# Fitting a minibinder to ribosomal RNA small subunit methyltransferase G

The binder covers a surface where an exposed helix, bearing both hydrophobic and acidic side chains, lies beside arginine-rich loops. This surface belongs to ribosomal RNA small subunit methyltransferase G from Spirochaetota, and the sequence may represent one domain of it.

Target: MNHEPLLARGLAALDFDISSGILDKLIQYLDEIERWNPLYGLVSAEGEDLVIKHVLDSLSPWRVLAELLASLDSSIARNGMATVIDIGTGAGFPGIPLAIAFPERPFVLIERLEKRVRFLESAITLLGLSNVEIRQGTAENEQEAFQCVVFRALRPFGDKKLFRSIWKKIQPGGALFAYKGRLMHARLELAELSEDAVLGNLAARAQIVSVWVPFLEEERCVVIARKA

Starting 87-residue binder: MSKEAILDRVYYRFYVAMLENLGEDYPSSEGDEELDKFYNFLKSGKFSDEQIEELRKKLDEVEKNGGSEEFEEVRELVERFIDEAER

In silico complex, binder last:
């Protein structure tokens, strides 16, 4: 599939400087997904939906994320660069598109399934992404504290066992940045947490920010929560 | 628990069941339409306490046992209640 026309229009609509090489790397990434997908089943989306619902969706909140990261850099990273942790990255969404957009920022992509890890390692090598580390496992098994956690398509916030483990691993002053669909659904997911001893703090600190994905009619938002 | 809070929870449980049993990150455009119809039905108040309790029991079964067949029974029940409310 020739993804370049649609992807270039989407990147322009998101105000990316395509002369930076972002377009070429994203095309290589999409080509690699399509090459592995027949055997590995990395994504169900094809054609234009792969560009819109995965790549552009992943990039859509990049300005909101950039603001958060600048704050984290100055506050908890002691003027270094906070690490972005993508939990349950799957085929690399949102982690790989974001790592291409933020080439100087460290990313860690966590994925449980060995087949997906093999794809991810091949992809970061092909794309020359020196800022990305792949770790096979789950968030529960990670030893280090998290500075900025991102995820997409992981589980509803009502999965309290999972999200207690994630929230506890975020260091004080760190952040959670969750890709969600409709605002009302994100709001209802957060309401499920209000009485939880741990996750009530997440719900109380959560902010829901609408985002626009080029060419997509469906609602999208991100949930951002800073830990005290 | 207020009546509004109970209905919000029934809606939420249906939404989660849809995500988990249809195997999608987000509901499709078709799924969004189905969710909107159910939301509007709940907001309308055109239902009995027995209908809501029946939905809660079916959702209990889906959450306990899982599976697309059990969830399809919930979807059919919701559709029937919506049709009855529109008569």
């Amino acid at each position: 599939m020739n993804h370049e026309p649609l992807l270039a229009r989407g990147l322009a609509a998101l105000d990316f400087d395509i002369s930076s090489g972002i377009l070429d790397k994203l095309i290589q990434y999409l080509d690699e997904i399509e090459r592995w997908n027949p055997l590995y089943g990395l994504v169900s989306a094809e054609g234009e939906d792969l560009v819109i619902k995965h790549v552009l969706d992943s990039l859509s909140p990049w300005r909101v994320l950039a603001e958060l990261l600048a704050s984290l850099d100055s506050s908890i990273a002691r003027n270094g660069m906070a690490t972005v942790i993508d939990i349950g990255t799957g085929a690399g969404f949102p982690g790989i598109p974001l790592a291409i957009a933020f080439p100087e920022r460290p990313f860690v992509l966590i994925e449980r399934l060995e087949k997906r890890v093999r794809f991810l390692e091949s992809a970061i090598t092909l794309l020359g992404l020196s800022n990305v580390e792949i770790r096979q496992g789950t968030a529960e098994n990670e030893q280090e504290a998290f500075q900025c956690v991102v995820f997409r398509a992981l589980r509803p916030f009502g999965d309290k066992k999972l999200f207690r483990s994630i929230w506890k691993k975020i260091q004080p002053g760190g952040a959670l940045f969750a890709y969600k669909g409709r605002l009302m659904h994100a709001r209802l997911e957060l309401a499920e947490l209000s009485e939880d001893a741990v996750l009530g703090n997440l719900a109380a600190r959560a902010q829901i920010v609408s985002v626009w994905v080029p060419f997509l009619e469906e609602e999208r938002c991100v949930v951002i929560a800073r830990k005290a | 628990m207020s009546k509004e809070a109970i209905l919000d929870r029934v809606y939420y449980r249906f939404y989660v069941a849809m995500l988990e049993n249809l195997g999608e990150d987000y509901p499709s455009s078709e799924g969004d339409e189905e969710l909107d119809k159910f939301y509007n039905f709940l907001k309308s108040g055109k239902f009995s306490d027995e209908q809501i309790e029946e939905l809660r029991k079916k959702l209990d079964e889906v959450e306990k046992n899982g599976g697309s067949e059990e969830f399809e029974e919930v979807r059919e029940l919701v559709e029937r209640f919506i049709d009855e409310a529109e008569r």

All structures and outcomes here are computed predictions, untested by experiment. Each step applies swaps to the reference, the best design so far, and compares the result with it. Swapped residues always belong to the binder.

## Step 1: Positions 15, 26 and 35

Y15→F, Y26→P and L35→A give much lower predicted affinity. In helix 1, Y15 packs against target H185 and E189, hydrogen bonding to E189 through a hydroxyl that phenylalanine lacks. Proline removes the helix 2 ring lying against target K180, G181 and R220, while L35 only grazes target H185. The variant has no reliable pose, so explanations remain tentative.

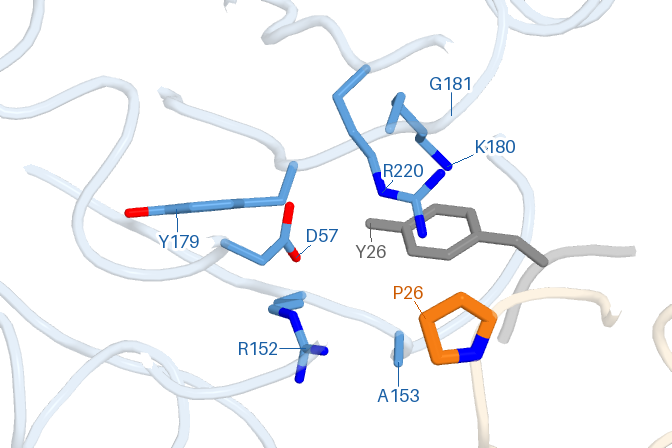
Y26→P near target K180, G181 and R220, with the old side chain gray, the new one orange and target residues blue. The close-ups each come from a single predicted structure, whose polar contacts are dashed; a bond that most other predictions lack is treated as absent in the text.

## Step 2: Positions 32, 35 and 39

With D32→E, L35→D and Y39→T in helix 3, predicted affinity is far lower. Glutamate preserves the charge that pairs D32 with target R182, but aspartate adds charge at a hydrophobic position, and threonine may be too short to replace Y39 against target M184. No convincing complex emerges.

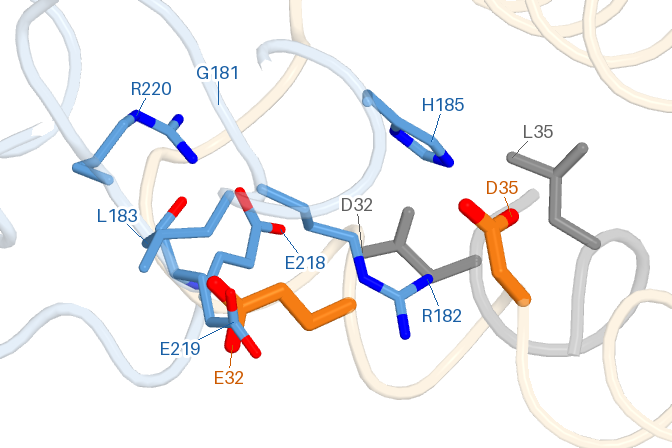
D32→E and L35→D near target R182 and H185, with the variant overlaid on the earlier pose.

## Step 3: Positions 9 and 29

R9→E and S29→V lower predicted affinity sharply. R9 forms a salt bridge with target E192, which glutamate would probably repel. Loop residue S29 only brushes target E218, making charge reversal the likelier cause, though the variant's placement is uncertain.

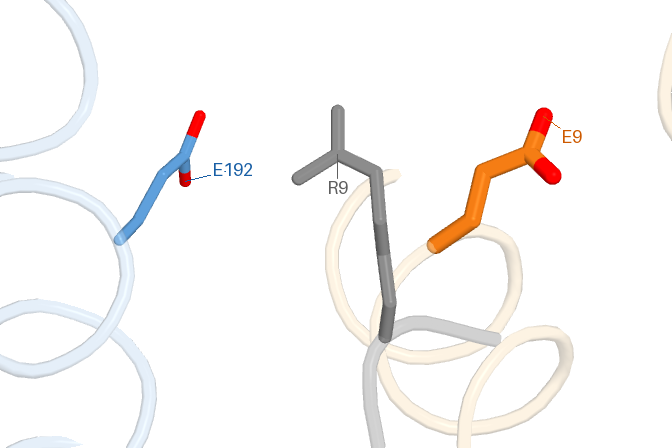
R9→E beside target E192.

## Step 4: Positions 15 and 20

Predicted affinity is much lower after Y15→N and E20→M. Asparagine lacks the ring that covers target H185, and methionine cannot reproduce E20's salt bridge to target R155. Either loss could explain why the binder finds no dependable position.

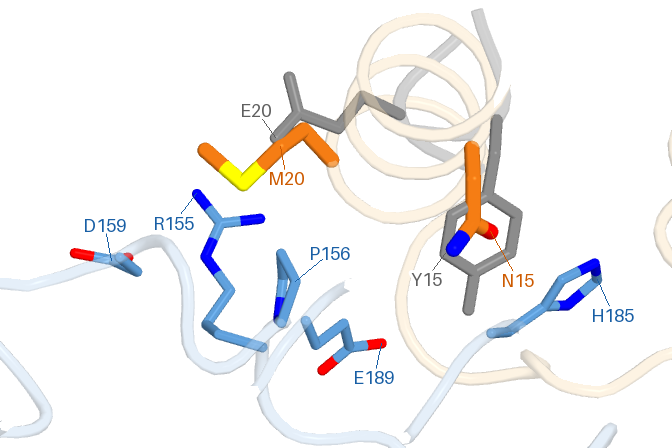
Y15→N and E20→M near target H185, E189 and R155.

## Step 5: Positions 9 and 39

R9→H and Y39→F leave predicted affinity about the same. Histidine trades the salt bridge for slight contact with target E192, while phenylalanine still packs on target M184. Both the bridge and the hydroxyl appear dispensable here. The reference stays unchanged.

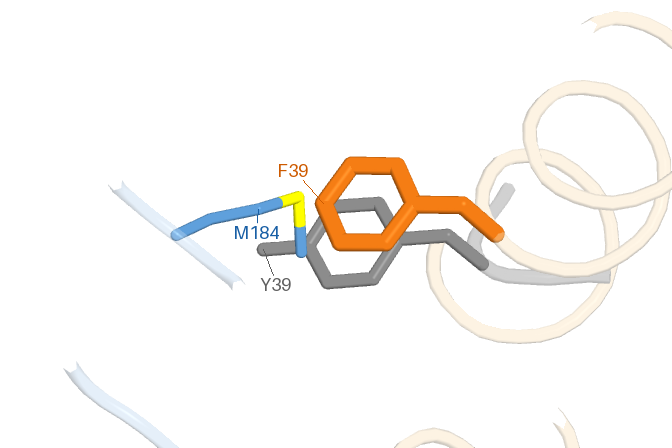
Y39→F beside target M184.

## Step 6: Positions 15 and 25

The pair Y15→K and D25→E yields far lower predicted affinity. Lysine might pair with target E189 but offers no flat ring to H185. Glutamate lengthens the side chain resting on target A153. Without a trustworthy pose, neither can be singled out.

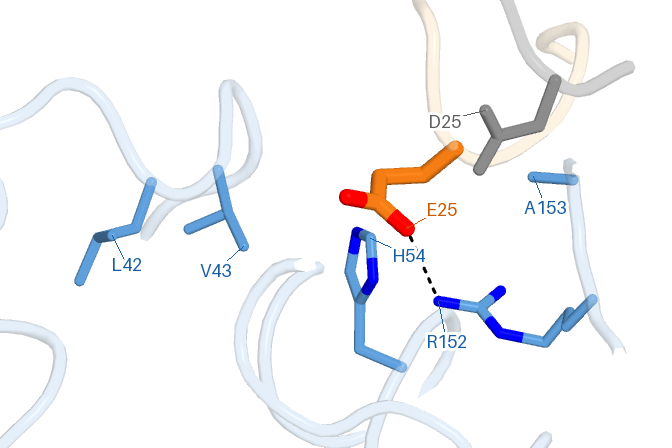
D25→E near target H54, R152 and A153.

## Step 7: Positions 9, 26 and 36

After R9→E, Y26→F and D36→Y, predicted affinity is again much lower. Phenylalanine retains the ring at 26, but glutamate risks repelling target E192 and tyrosine forfeits D36's salt bridge to target R182. The binding arrangement is unresolved.

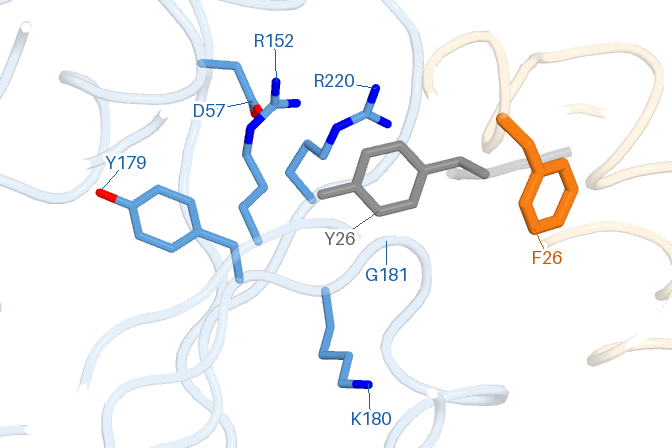
Y26→F near target K180, G181 and R220.

## Step 8: Positions 11 and 12

Y11→W and Y12→S bring a large fall in predicted affinity. Y11 packs on target M184, H185 and L188 and hydrogen bonds to H185; Y12 covers target L188, E189 and E192. Enlarging one ring and removing its neighbor plausibly spoils this fit, although no credible pose shows how.

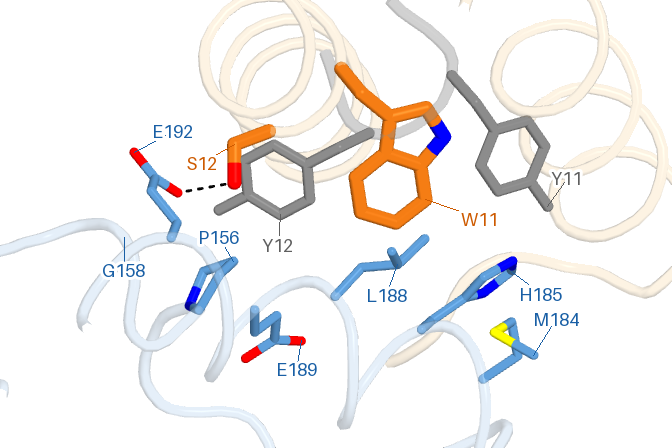
Y11→W and Y12→S near target M184, H185, L188 and E189.

## Step 9: Positions 15, 32 and 36

Predicted affinity is far lower with Y15→P, D32→N and D36→R. Proline can disrupt helix 1, and the other swaps remove both acids paired with target R182, substituting a like charge at 36. The variant cannot be placed with confidence.

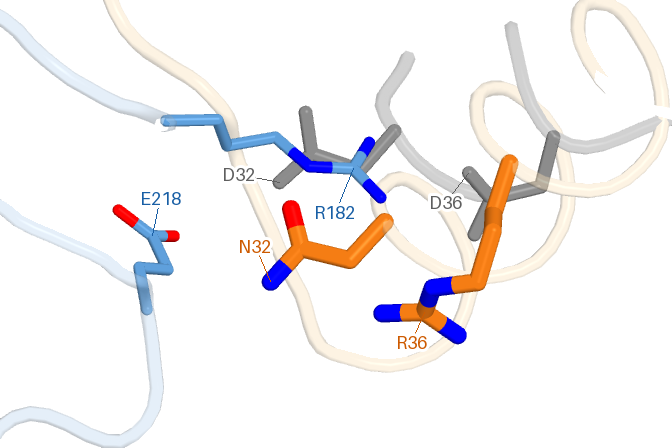
D32→N and D36→R near target R182, with the variant superimposed on the earlier pose.

## Step 10: Positions 24 and 32

E24→Y and D32→V give higher predicted affinity, and this design becomes the reference. Position 24, in helix 2, makes no lasting target contact before or after. Valine replaces a salt bridge with packing against target R182, whose side chain has a hydrocarbon stretch. That packing may help, but neither swap is tested alone.

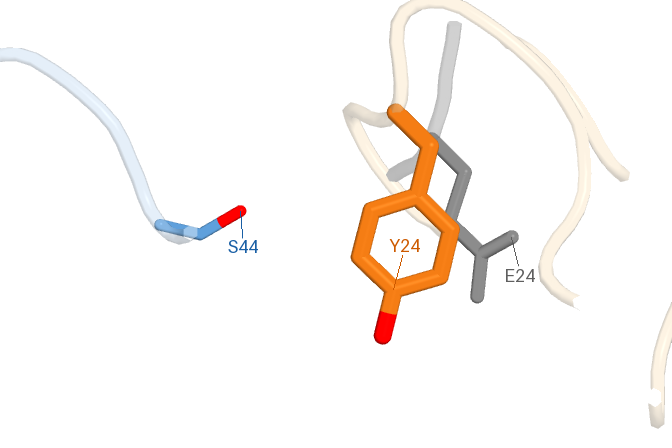
E24→Y with target S44.

## Step 11: Positions 24 and 29

With Y24→K and S29→E, predicted affinity is lower. Neither residue at 24 holds a steady contact. In this reference S29 hydrogen bonds to target E218; glutamate loses that bond, perhaps through repulsion. Binder D8 gains packing on target L188, apparently too little to compensate.

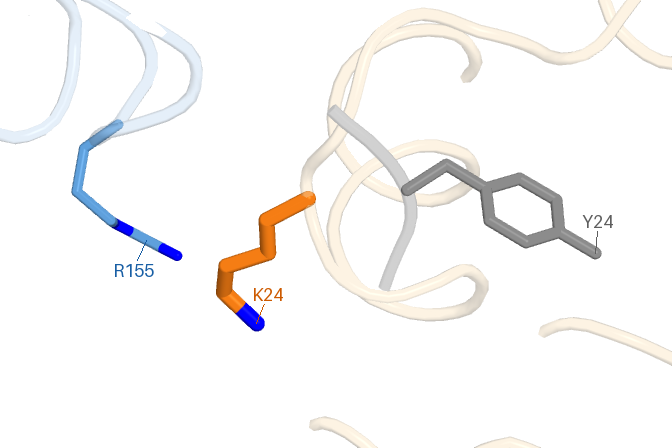
Y24→K near target R155, with the old binder overlaid on the new pose.

## Step 12: Positions 25 and 36

D25→N and D36→L make predicted affinity much lower, leaving no reliable pose. Each removes a negative charge near an arginine: D25 lightly touches target H54, R152 and A153, while D36 pairs with target R182. Lost charge attraction is a plausible cause.

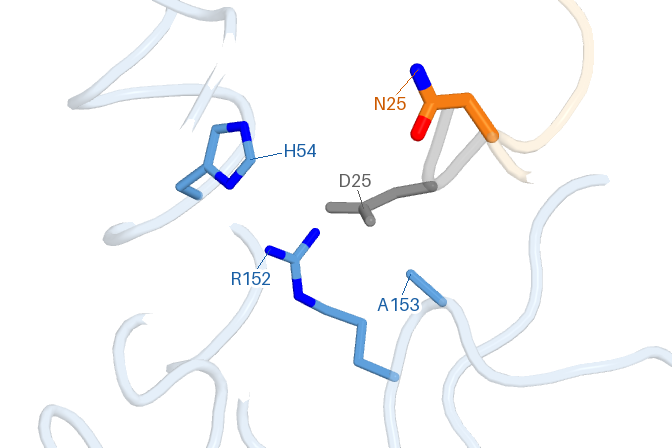
D25→N near target H54, R152 and A153.

## Step 13: Positions 15 and 24

Predicted affinity drops steeply with Y15→R and Y24→F. Since Y24 has no steady partner, suspicion falls on losing Y15's fit against target H185 and E189. The uncertain pose leaves this unconfirmed.

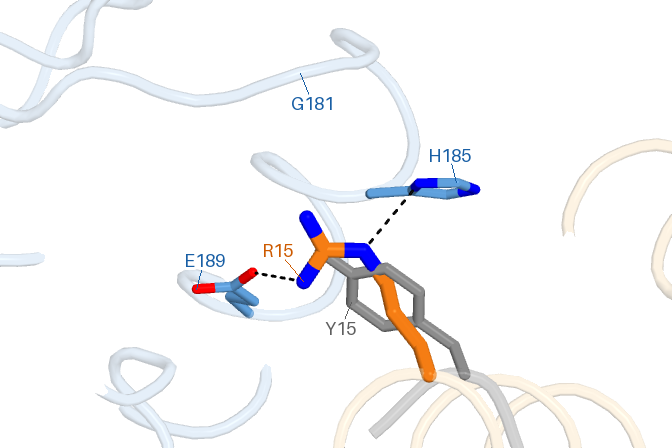
Y15→R near target H185 and E189.

## Step 14: Positions 19, 27 and 28

L19→V, P27→A and S28→E produce higher predicted affinity and a new reference. Valine packs on target P156, which leucine only grazed. Alanine just reaches target H185 and may let helix 2 form more regularly. Unlike the largely disengaged serine, E28 packs on target G181 and H185 and hydrogen bonds to H185 and the R182 backbone, while its own backbone bonds to target R220.

Nearby, binder Y26 releases target K180, G181 and R220, Y24 gains target A153, and S29 bonds to R220. The gain may reflect this whole rearrangement.

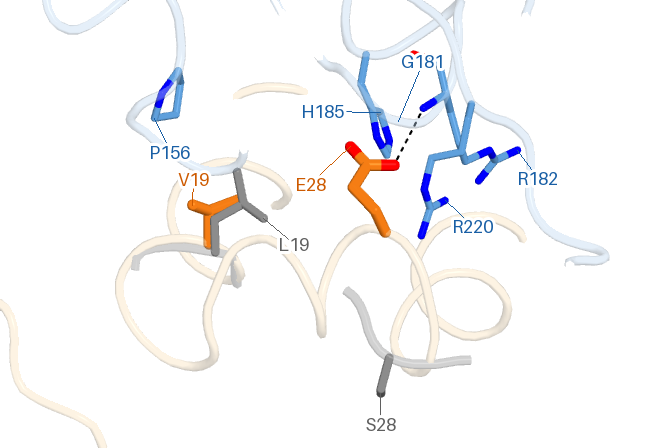
S28→E and L19→V near target P156, G181, R182 and H185, with the old binder superimposed on the new pose.

## Step 15: Positions 12 and 25

Combining Y12→K with D25→Q gives far lower predicted affinity. Lysine removes the ring over target L188. D25 now hydrogen bonds to target H54 and forms a salt bridge with R152, a pairing neutral glutamine cannot match. No well-defined complex results.

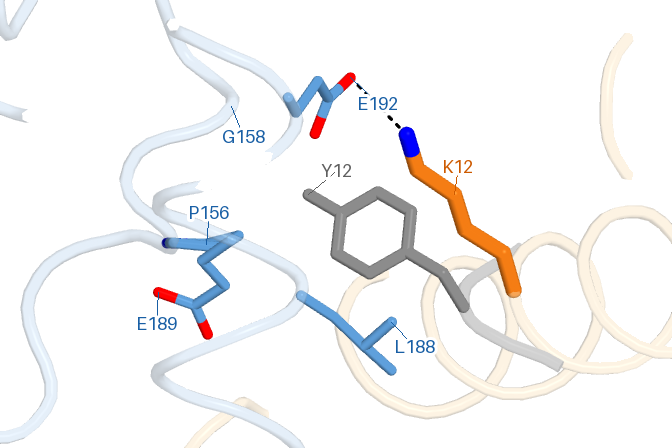
Y12→K near target L188, E189 and E192.

## Step 16: Positions 12 and 24

Predicted affinity is much lower for Y12→H and Y24→Q. Histidine keeps packing on target L188 and E189 and hydrogen bonds to E192, but binder R9 loses its salt bridge. Y24 by now packs on target A153, R155 and P156 and hydrogen bonds to K180 and E189. Glutamine retains only A153, adding a bond to the target Y179 backbone. The new bonds seem poor substitutes for the tyrosines.

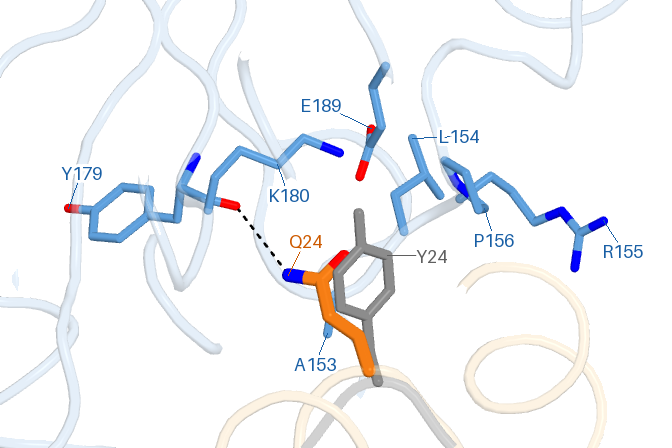
Y24→Q near target A153, R155, P156, Y179 and K180.

## Step 17: Positions 29 and 74

S29→G and V74→L lead to higher predicted affinity, and both are kept. Glycine gives up serine's hydrogen bond to target R220 and only skims E218; binder E28 also loses its backbone bond to R220. Position 74, in helix 5, has no steady target contact either way. The contacts do not explain the gain, though loop flexibility or internal packing might.

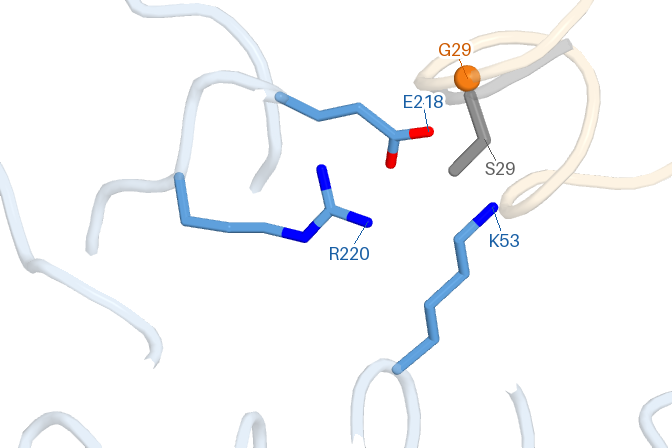
S29→G near target E218 and R220.

## What this target wants from a binder

The best design carries L19→V, E24→Y, P27→A, S28→E, S29→G, D32→V and V74→L. Its modelled interface is confident, and its predicted affinity is much higher than at the start.

Final binder: MSKEAILDRVYYRFYVAMVENLGYDYAEGEGVEELDKFYNFLKSGKFSDEQIEELRKKLDEVEKNGGSEEFEELRELVERFIDEAER

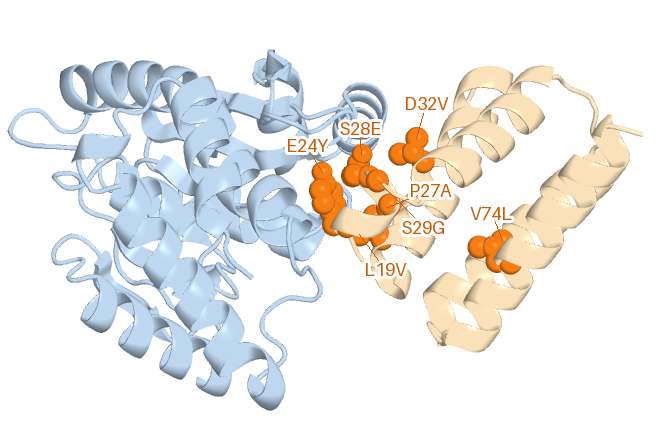
The final complex, with the target pale blue, the binder pale orange and side chains changed from the start as orange spheres.

The predictions favor tyrosines at binder positions 11, 12 and 15 against the target helix around H185 and L188, with an aromatic ring at 39 on target M184. Binder Y24 ends up packing on target A153 and K180 and bonding to the G181 backbone. Compact hydrophobic residues suit the loops: binder V16 and V19 on target P156, and V32 on target R182.

Acids are favored at binder positions 20, 25 and 36, facing target R155, R152 and R182 respectively, and at 28 for hydrogen bonds to target H185 and the R182 backbone. Alanine at 27, glycine at 29 and leucine at 74 accompany gains with little direct contact.

The predictions argue against an acid facing target E192, replacing the helix 1 tyrosines, or neutralizing binder D25 and D36. Because every step combines swaps, these preferences are inferences from groups of changes.